# Side-chain replacements in a nanobody against a YbjN domain-containing protein

The target was a YbjN domain-containing protein from Pseudomonadota, or possibly one domain of it, with the sequence: MTAVSVDTQGNTHNPLDIIEEIVVANEWPFDRASEEEMVVEIGGRWCDYRLFFVWQTEVSAMQFSCQFDMKVPVPRRPSIHELLAEVNSKMWLGHFDVCPEEQTPMFRQTLLLRGARAASVEQLEDLVDIALSECERYYPAFQFVIWGGKSAQEAVTAAILDTVGEA

The starting binder was a nanobody (VHH) with the sequence: QVQLVESGGGLVQAGGSLRLSCAASGFTSRWYAMAWYRQAPGKQRELVAAIFPAGVTDYADFVKGRFTISRGNAKNTVYLQMNSLSVEDTAVYYCATEILTEDDDLDLYWGQGTQVTVSS

In silico complex, binder last:
């Protein structure tokens, strides 16, 4: 009889180990500050996004965020809060938020893994892909509010219908 | 000190073209939204076009594809190419930007303006 390797304490394998394999395979720059923390840089259409992965071992949850390269000025904070409400009402996975310390817009999602042996490669790849896709979709809306003074509805409409002016 | 200096205005016949320039100094304009506004006599100043740090552009509805905003490569300069001009485009054109302060506030800066006059 072939012995099956069993996690004797119900602990989930640290998903950052799997994320590191994905990141290396894609040749994305990264810094793994500890077993529980990783930062990855991924170039996109609009900016180089910074992706943060934090493993919370005690609750078997991975906190994920993808940050833009912009800072919300004080006069624009109320308008950005309206934009968050507009955009987040349409999100099927994750949500946008503003990092309170840096005032940087970000996509956030937490993956709950309690009771699972590990996260799959596909789950982690899909999380990154969805996050980047949503960031790419809405980045112009944040620019329109911060620098263009548009209302939330105007900014979302403009970003979805015409995100690139010309080639 | 932050300065915006417009040039390229003048008199042009309807259907003609002009290219406006906004020379920026005292900051790196690529990191901020840069905008053209215009003001006709007796009217309020209105947005014409803006270009954002990521290269996203925004145009007023009345532009209808006739104008193009762009950044210069080496000169810290923003351009407004204006084609198919009509008498309704007659105005003083202003370059403007909002720049983030050390306290994360925004300071608004305007150029002196350049006159565009379209004759029929």
């Amino acid at each position: 009889m072939t012995a099956v390797s069993v996690d004797t304490q119900g602990n989930t394998h640290n998903p950052l180990d799997i994320i590191e394999e994905i990141v290396v395979a894609n040749e994305w720059p990264f810094d793994r500050a500890s077993e529980e923390e990783m930062v990855v840089e991924i170039g996109g259409r609009w900016c180089d996004y910074r992706l943060f992965f934090v493993w919370q071992t005690e609750v078997s949850a991975m906190q994920f965020s993808c940050q833009f390269d912009m800072k919300v000025p004080v006069p624009r904070r109320p308008s950005i809060h309206e934009l968050l409400a507009e955009v987040n009402s349409k999100m099927w996975l994750g949500h946008f938020d503003v990092c309170p310390e840096e005032q940087t817009p970000m996509f956030r999602q937490t993956l709950l893994l309690r009771g699972a042996r590990a996260a799959s490669v596909e789950q982690l790849e899909d999380l990154v892909d969805i996050a980047l896709s949503e960031c790419e979709r809405y980045y112009p809306a944040f620019q329109f509010v911060i620098w263009g003074g548009k209302s939330a509805q105007e900014a979302v409409t403009a970003a979805i219908l015409d995100t690139v002016g010309e080639a | 000190q932050v300065q915006l200096v417009e040039s390229g205005g003048g008199l042009v016949q309807a259907g003609g073209s002009l290219r406006l320039s906004c020379a920026a100094s005292g900051f790196t304009s690529r990191w901020y939204a840069m905008a053209w506004y215009r003001q006709a006599p007796g009217k309020q100043r209105e947005l014409v076009a803006a270009i954002f740090p990521a290269g996203v552009t925004d145009y007023a509805d009345f532009v209808k594809g006739r104008f193009t905003i762009s950044r210069g490569n080496a000169k810290n300069t923003v351009y407004l190419q204006m084609n198919s001009l009509s008498v309704e485009d007659t105005a003083v054109y202003y370059c403007a930007t909002e720049i983030l302060t050390e306290d994360d506030d925004l300071d608004l800066y305007w150029g002196q303006g350049t006159q565009v006059t379209v004759s029929s």

Residues are numbered sequentially along each chain, without an antibody numbering scheme. All structures and binding effects described here were computed, and none was measured.

In the starting complex, the nanobody's CDR1 and CDR2 loops met a largely helical, aromatic surface formed by target Trp46, Pro140, Gln143, Phe144 and Trp147. CDR3 lay along the neighboring target stretch from Lys71 to Arg76, rich in prolines and basic residues. Each step modified the best design so far, termed the reference, and was compared with it.

## Val56Ser and Asp58Glu

In CDR2, Val56 rested against target Trp46, Pro140 and Phe144, while binder Asp58 formed a salt bridge with target Lys150. Val56Ser and Asp58Glu were modeled together and appeared to impair binding severely, so neither was kept.

The variant could not be placed reliably on the target. A polar serine would plausibly suit valine's hydrophobic surroundings poorly, although the longer acid at position 58 may have contributed.

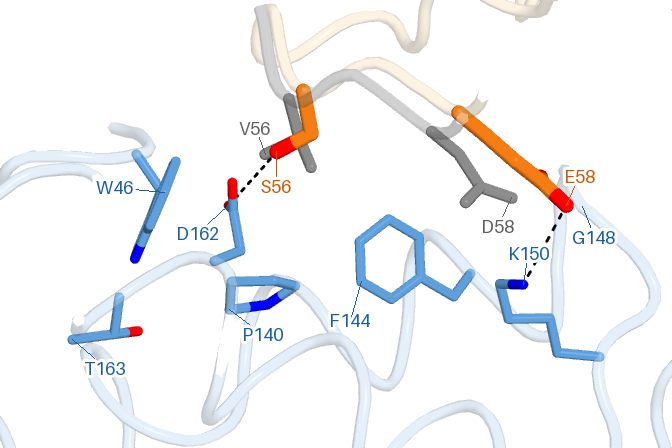
Val56Ser and Asp58Glu, with old side chains in gray, new ones in orange and target residues, including Trp46, Phe144 and Lys150, in blue. Each close-up shows one of several predicted models, with close polar atoms joined by dashes; the text goes by what most predictions agree on, which may be fewer bonds.

## Val56Tyr

Val56Tyr alone put an aromatic ring where valine had met target Trp46, Pro140 and Phe144. Predicted binding moved sharply downward, and the reference stood.

Again, no dependable binding geometry emerged. Tyrosine was probably too large for a space that accommodated a compact, branched side chain.

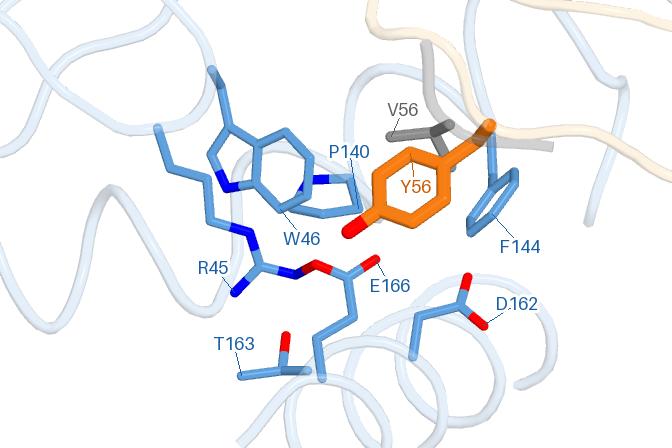
Val56Tyr among target Trp46, Pro140 and Phe144.

## Asp103Met

Asp103Met removed a charge from a CDR3 residue that only grazed target Val74. The model indicated a weaker interface, and aspartate was retained.

Methionine made the same marginal contact, so the contacts did not explain the loss.

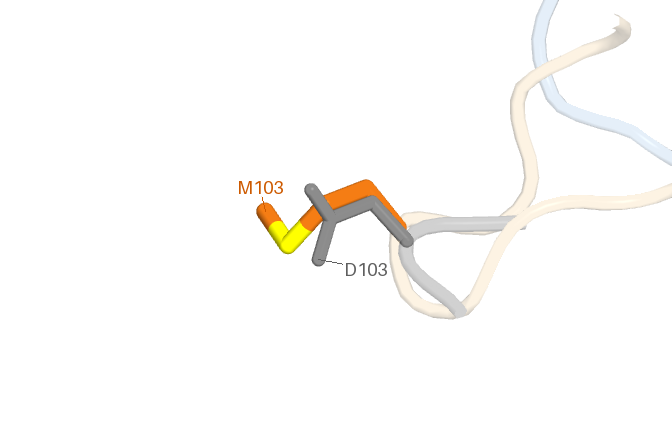
Asp103Met in the binder, with no target residue near enough to be drawn.

## Phe52Tyr and Pro53Leu

Binder Phe52 lay against target Gln143, Phe144, Trp147 and Gly148, and its neighbor Pro53 against the same tryptophan. Upon Phe52Tyr and Pro53Leu, the complex was predicted to form far more readily, and this variant became the reference.

Tyr52 kept the phenylalanine's contacts except Gly148, while Leu53 packed against target Gln143 and hydrogen-bonded to it through the backbone. In CDR1, Arg30 gained a salt bridge with target Asp69, and Trp31 settled on target Asp69 and Met70. CDR3 gave up some packing on target Lys71 and Pro75. The benefit may have come from a shift that engaged CDR1, but this step did not separate the two replacements.

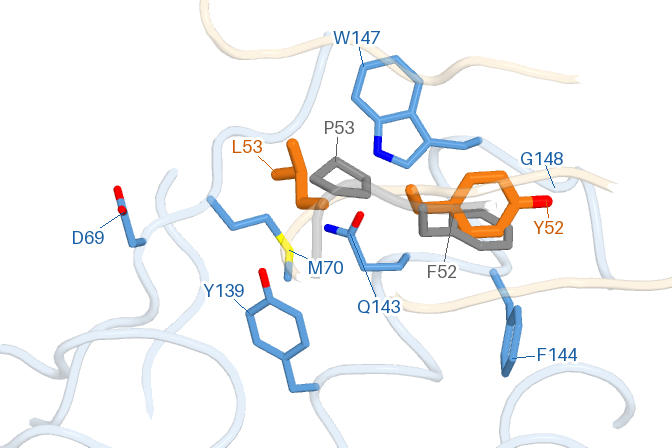
Phe52Tyr and Pro53Leu with target Met70, Gln143, Phe144 and Trp147.

## Ala54Gly and Gly55Asn

Binder Ala54 packed against target Trp46 and Tyr139, whereas the adjacent Gly55 had no consistent partner. The predicted affinity of the Ala54Gly and Gly55Asn variant was higher than that of the reference, and both replacements were carried forward.

Gly54 only brushed target Arg45, Trp46 and Tyr139, and Asn55 scarcely reached target Trp46, so added contact did not account for the gain. Glycine and asparagine both tolerate unusual backbone angles, and their new arrangement may have suited the CDR2 turn.

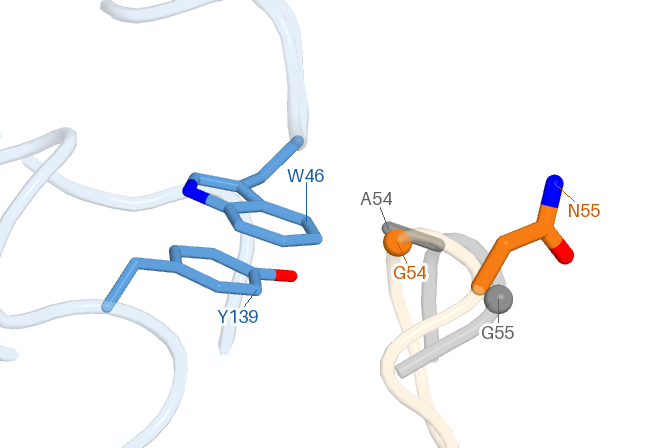
Ala54Gly and Gly55Asn beside target Trp46 and Tyr139.

## Asp105Gln

CDR3 residue Asp105 lightly touched target Pro75. When Asp105Gln was modeled, binding appeared essentially unaffected, and the reference was kept.

Glutamine skimmed target Val74 and Pro75, and binder Asp104 gained a salt bridge with target Arg77, without net benefit. Position 105 seemed peripheral.

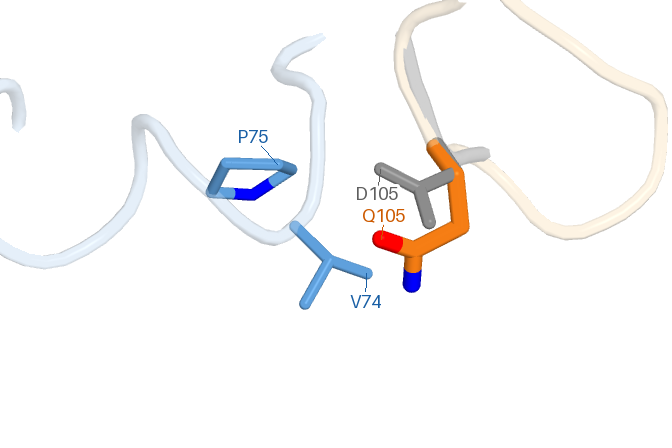
Asp105Gln near target Val74 and Pro75.

## Trp31Tyr

Trp31Tyr reduced the size of the CDR1 ring that covered target Asp69, Met70 and Lys71. Computed binding moved neither appreciably up nor down, and tryptophan stayed.

Tyrosine still packed against target Met70 and Lys71 and formed a hydrogen bond to Asp69. A different aromatic residue could apparently serve the same role.

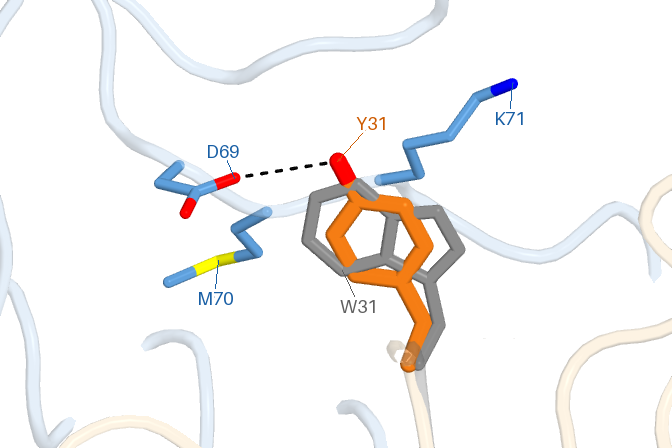
Trp31Tyr against target Asp69, Met70 and Lys71.

## Leu53Pro

Leu53Pro restored the starting residue where leucine had contacted target Met70 and Gln143. According to the model, the replacement strengthened the interface, and the variant became the reference.

Proline preserved the packing and backbone hydrogen bond with target Gln143, and traded the Met70 contact for one with Trp147. Its ring may also have stiffened CDR2. The result suggested that Tyr52 had driven the earlier joint gain, although binder positions 54 and 55 had changed in the meantime.

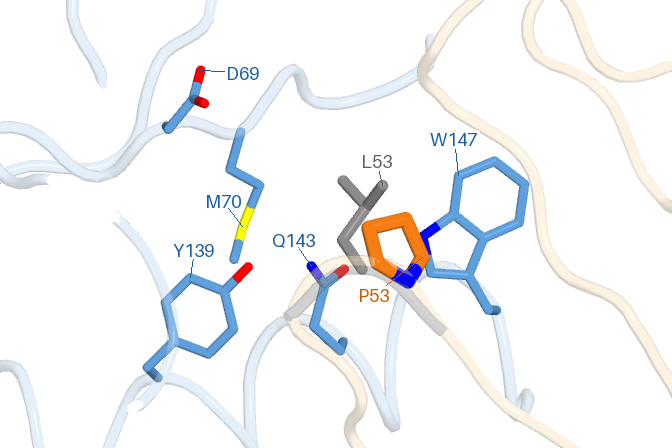
Leu53Pro with target Met70, Gln143 and Trp147.

## Asp58Asn and Glu98Leu

Binder Asp58 paired with target Lys150 and rested on Phe144, while binder Glu98 paired with target Arg76 and rested on Trp147. Upon Asp58Asn and Glu98Leu, the complex was expected to form about as readily, and the reference was unchanged.

The salt bridges disappeared, but each new residue kept its aromatic partner, and binder Trp31 gained contact with target Trp147. These ion pairs may have contributed little, as is common near solvent, or nonpolar packing may have offset their loss.

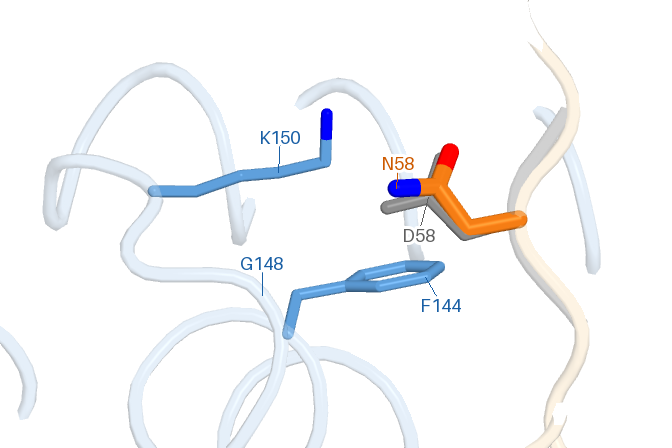
Asp58Asn near target Phe144, Gly148 and Lys150.

## Ala33Tyr and Tyr52Phe

Ala33 in CDR1 touched target Trp147, and Tyr52 in CDR2 spanned target Gln143, Phe144, Trp147 and Gly148. With Ala33Tyr and Tyr52Phe, computed affinity seemed lower than that of the reference, and the pair was set aside.

Both positions kept their partners, leaving the cause unclear. Loss of the hydroxyl at position 52 would fit the earlier steps, but crowding at position 33 was also possible.

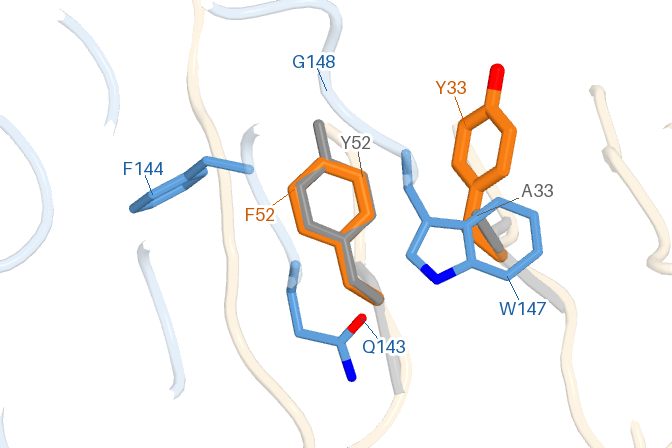
Ala33Tyr and Tyr52Phe around target Gln143, Phe144 and Trp147.

## Trp31Thr and Gly54Leu

Binder Trp31 covered target Asp69, Met70 and Lys71, while binder Gly54 made only glancing contact with target Trp46, Tyr139 and Gln143. The modeled combination of Trp31Thr and Gly54Leu appeared to impair binding greatly and was not retained.

Thr31 contacted target Trp147 instead of the former patch, and Leu54 leaned on target Trp46. Binder Arg30 lost its salt bridge, and binder Pro53 and Leu100 lost their packing on target Gln143 and Lys71, respectively. Removing the ring, enlarging the turn residue, or both may have unseated the loops.

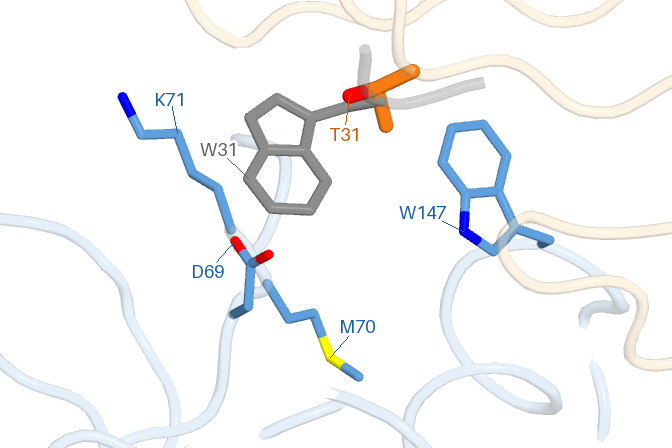
Trp31Thr with target Asp69, Met70, Lys71 and Trp147.

## Ala33Ser and Leu100Ile

Ala33Ser added a hydroxyl beside target Trp147, and Leu100Ile altered the branching of a CDR3 residue lying on target Lys71 and Pro73. In the model, binding stayed roughly level with the reference, which remained in place.

Both residues kept their contacts. Ile100 also reached target Trp147, and the backbone of binder Pro53 gained a hydrogen bond to target Tyr139. Replacements of similar size seemed to be tolerated here, at least together.

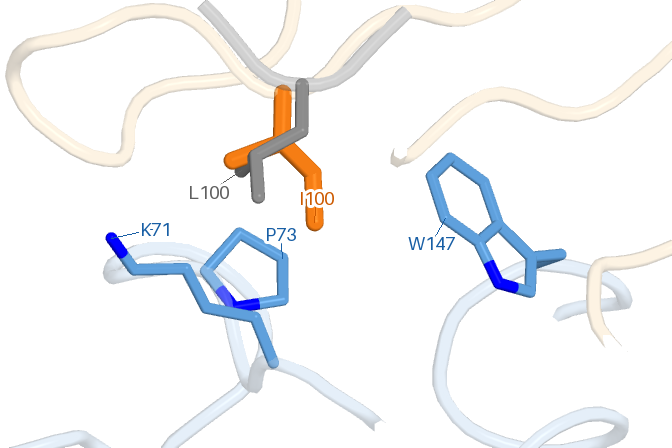
Leu100Ile beside target Lys71, Pro73 and Trp147.

## Thr57Ile and Tyr59His

Binder Thr57 brushed target Phe144, Asp162 and Glu166, and binder Tyr59 made no lasting contact. The model indicated that Thr57Ile with Tyr59His left the interface about as strong, and neither was adopted.

Ile57 grazed only target Phe144, and His59 remained unengaged, consistent with both lying at the margin of the site.

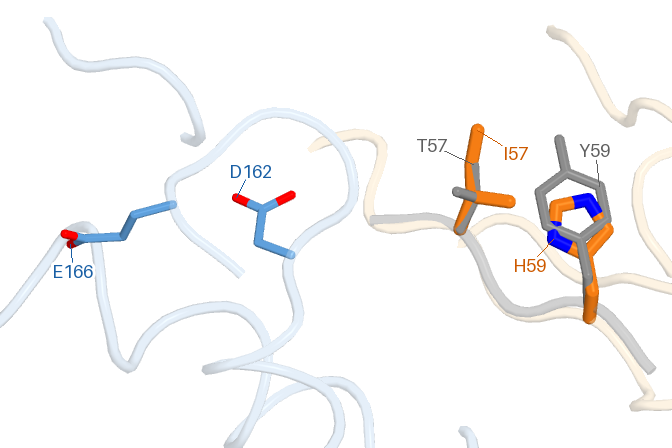
Thr57Ile and Tyr59His with target Asp162 and Glu166.

## Trp31Gly

Trp31Gly removed the entire side chain that lay over target Asp69, Met70 and Lys71. Upon this replacement, the complex was predicted to form less readily, and tryptophan was kept.

Glycine had no stable target contact, and the salt bridge from binder Arg30 to target Asp69 vanished. The ring probably both supplied packing and helped position the neighboring arginine.

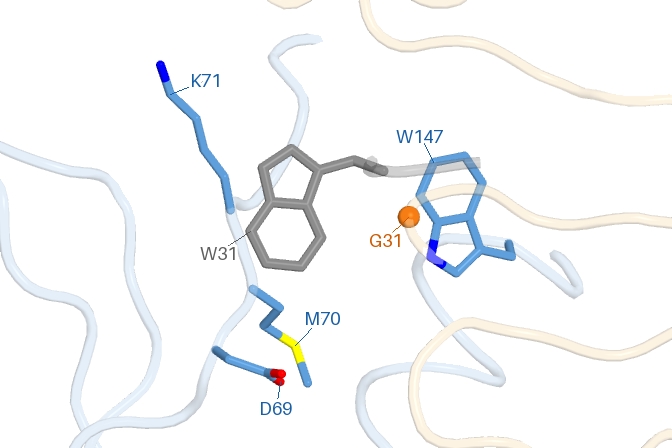
Trp31Gly facing target Asp69, Met70 and Lys71.

## Asp58Ile and Leu106Trp

Binder Asp58 contacted target Phe144 and Lys150, and Leu106 in CDR3 sat among target Pro73, Arg76 and Trp147. The Asp58Ile and Leu106Trp variant had a lower predicted affinity than the reference and was not carried forward.

Ile58 scarcely touched target Lys150. Trp106 kept leucine's partners and added target Ile146, while binder Leu100 reached target Trp147. Binder Glu98 lost its salt bridge, and binder Asp104 gained packing on target Pro73 but exchanged its backbone-to-backbone hydrogen bond with Val74 for another bond to that residue's backbone. The larger ring may have displaced CDR3, although a cost from Ile58 could not be excluded.

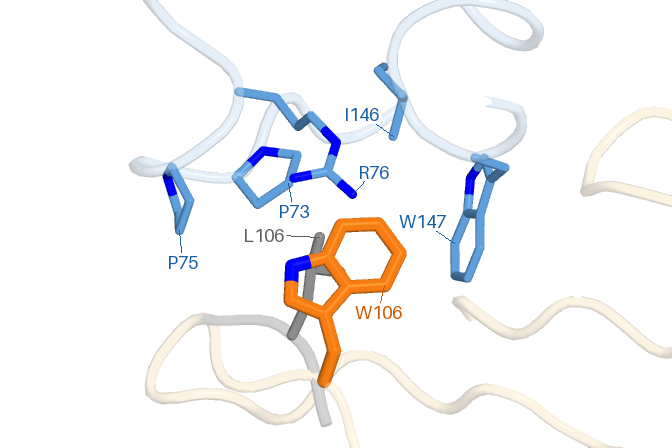
Leu106Trp among target Pro73, Arg76, Ile146 and Trp147.

## Arg30Thr and Trp31Tyr

Binder Arg30 paired with target Asp69, next to the contacts of binder Trp31 with target Asp69, Met70 and Lys71. Modeled jointly, Arg30Thr and Trp31Tyr appeared to impair binding, and the reference stood.

Thr30 found no regular partner, and Tyr31 only skimmed target Trp147. Because Trp31Tyr alone had been neutral, the loss pointed to Arg30, whose salt bridge probably held CDR1 in place, at least with tyrosine beside it.

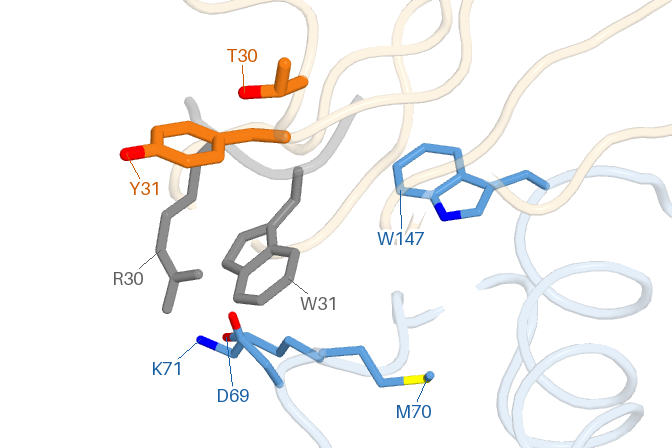
Arg30Thr and Trp31Tyr with target Asp69, Met70, Lys71 and Trp147.

## Asp104Tyr

Binder Asp104 formed salt bridges with target Lys71 and Arg77 and a backbone-to-backbone hydrogen bond with Val74. After Asp104Tyr, predicted binding moved downward, and aspartate was retained.

Tyrosine preserved the backbone bond and packed against target Lys71 and Gln103, but the salt bridges were gone. Packing apparently could not substitute for a negative charge between these basic residues.

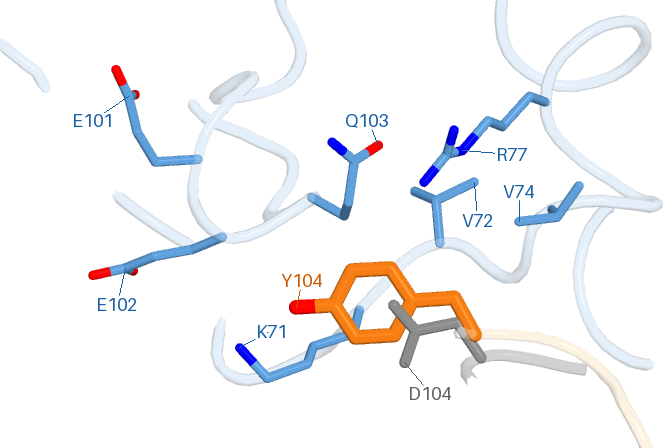
Asp104Tyr with target Lys71, Val74, Arg77 and Gln103.

## The design carrying Phe52Tyr, Ala54Gly and Gly55Asn

The highest-ranked design was the reference established by Leu53Pro, with the sequence: QVQLVESGGGLVQAGGSLRLSCAASGFTSRWYAMAWYRQAPGKQRELVAAIYPGNVTDYADFVKGRFTISRGNAKNTVYLQMNSLSVEDTAVYYCATEILTEDDDLDLYWGQGTQVTVSS

It differed from the start only by Phe52Tyr, Ala54Gly and Gly55Asn, all in CDR2. Its predicted binding was far better, and its interface was modeled with confidence.

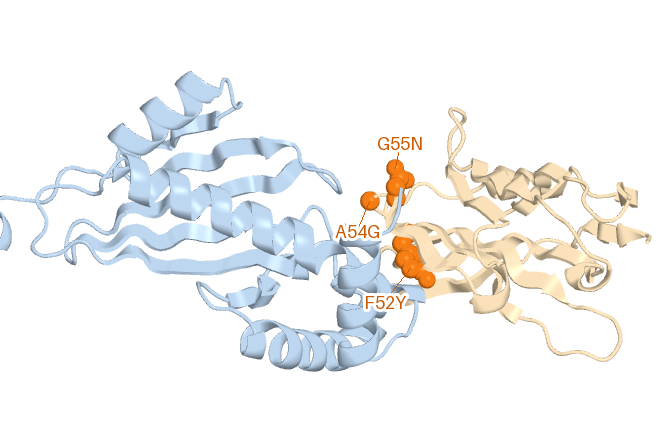
The whole final complex, with the target in pale blue, the binder in pale orange and the replacements Phe52Tyr, Ala54Gly and Gly55Asn as orange spheres.

## What the predictions favored

Against the target surface around Gln143, Phe144 and Trp147, the predictions favored a CDR2 with tyrosine at 52, proline at 53, a glycine-asparagine pair at 54 and 55, and a compact, hydrophobic valine at 56. The target patch from Asp69 to Lys71 was best served by arginine at binder position 30 beside tryptophan or tyrosine at 31. In CDR3, the preferred arrangement placed an acid at 104 between target Lys71 and Arg77, with aliphatic residues at 100 and 106 over target Pro73.

The predictions argued against tyrosine at binder positions 56 or 104, loss of the ring at 31 and, for unexplained reasons, methionine at 103. Bulky residues at 33, 54 or 106 and serine at 56 were also suspect, although each was tested only alongside another replacement. Binder positions 57, 59 and 105 tolerated the changes tried, and the salt bridges at 58 and 98 could be given up together, so the presence of a contact did not by itself show that predicted binding depended on it.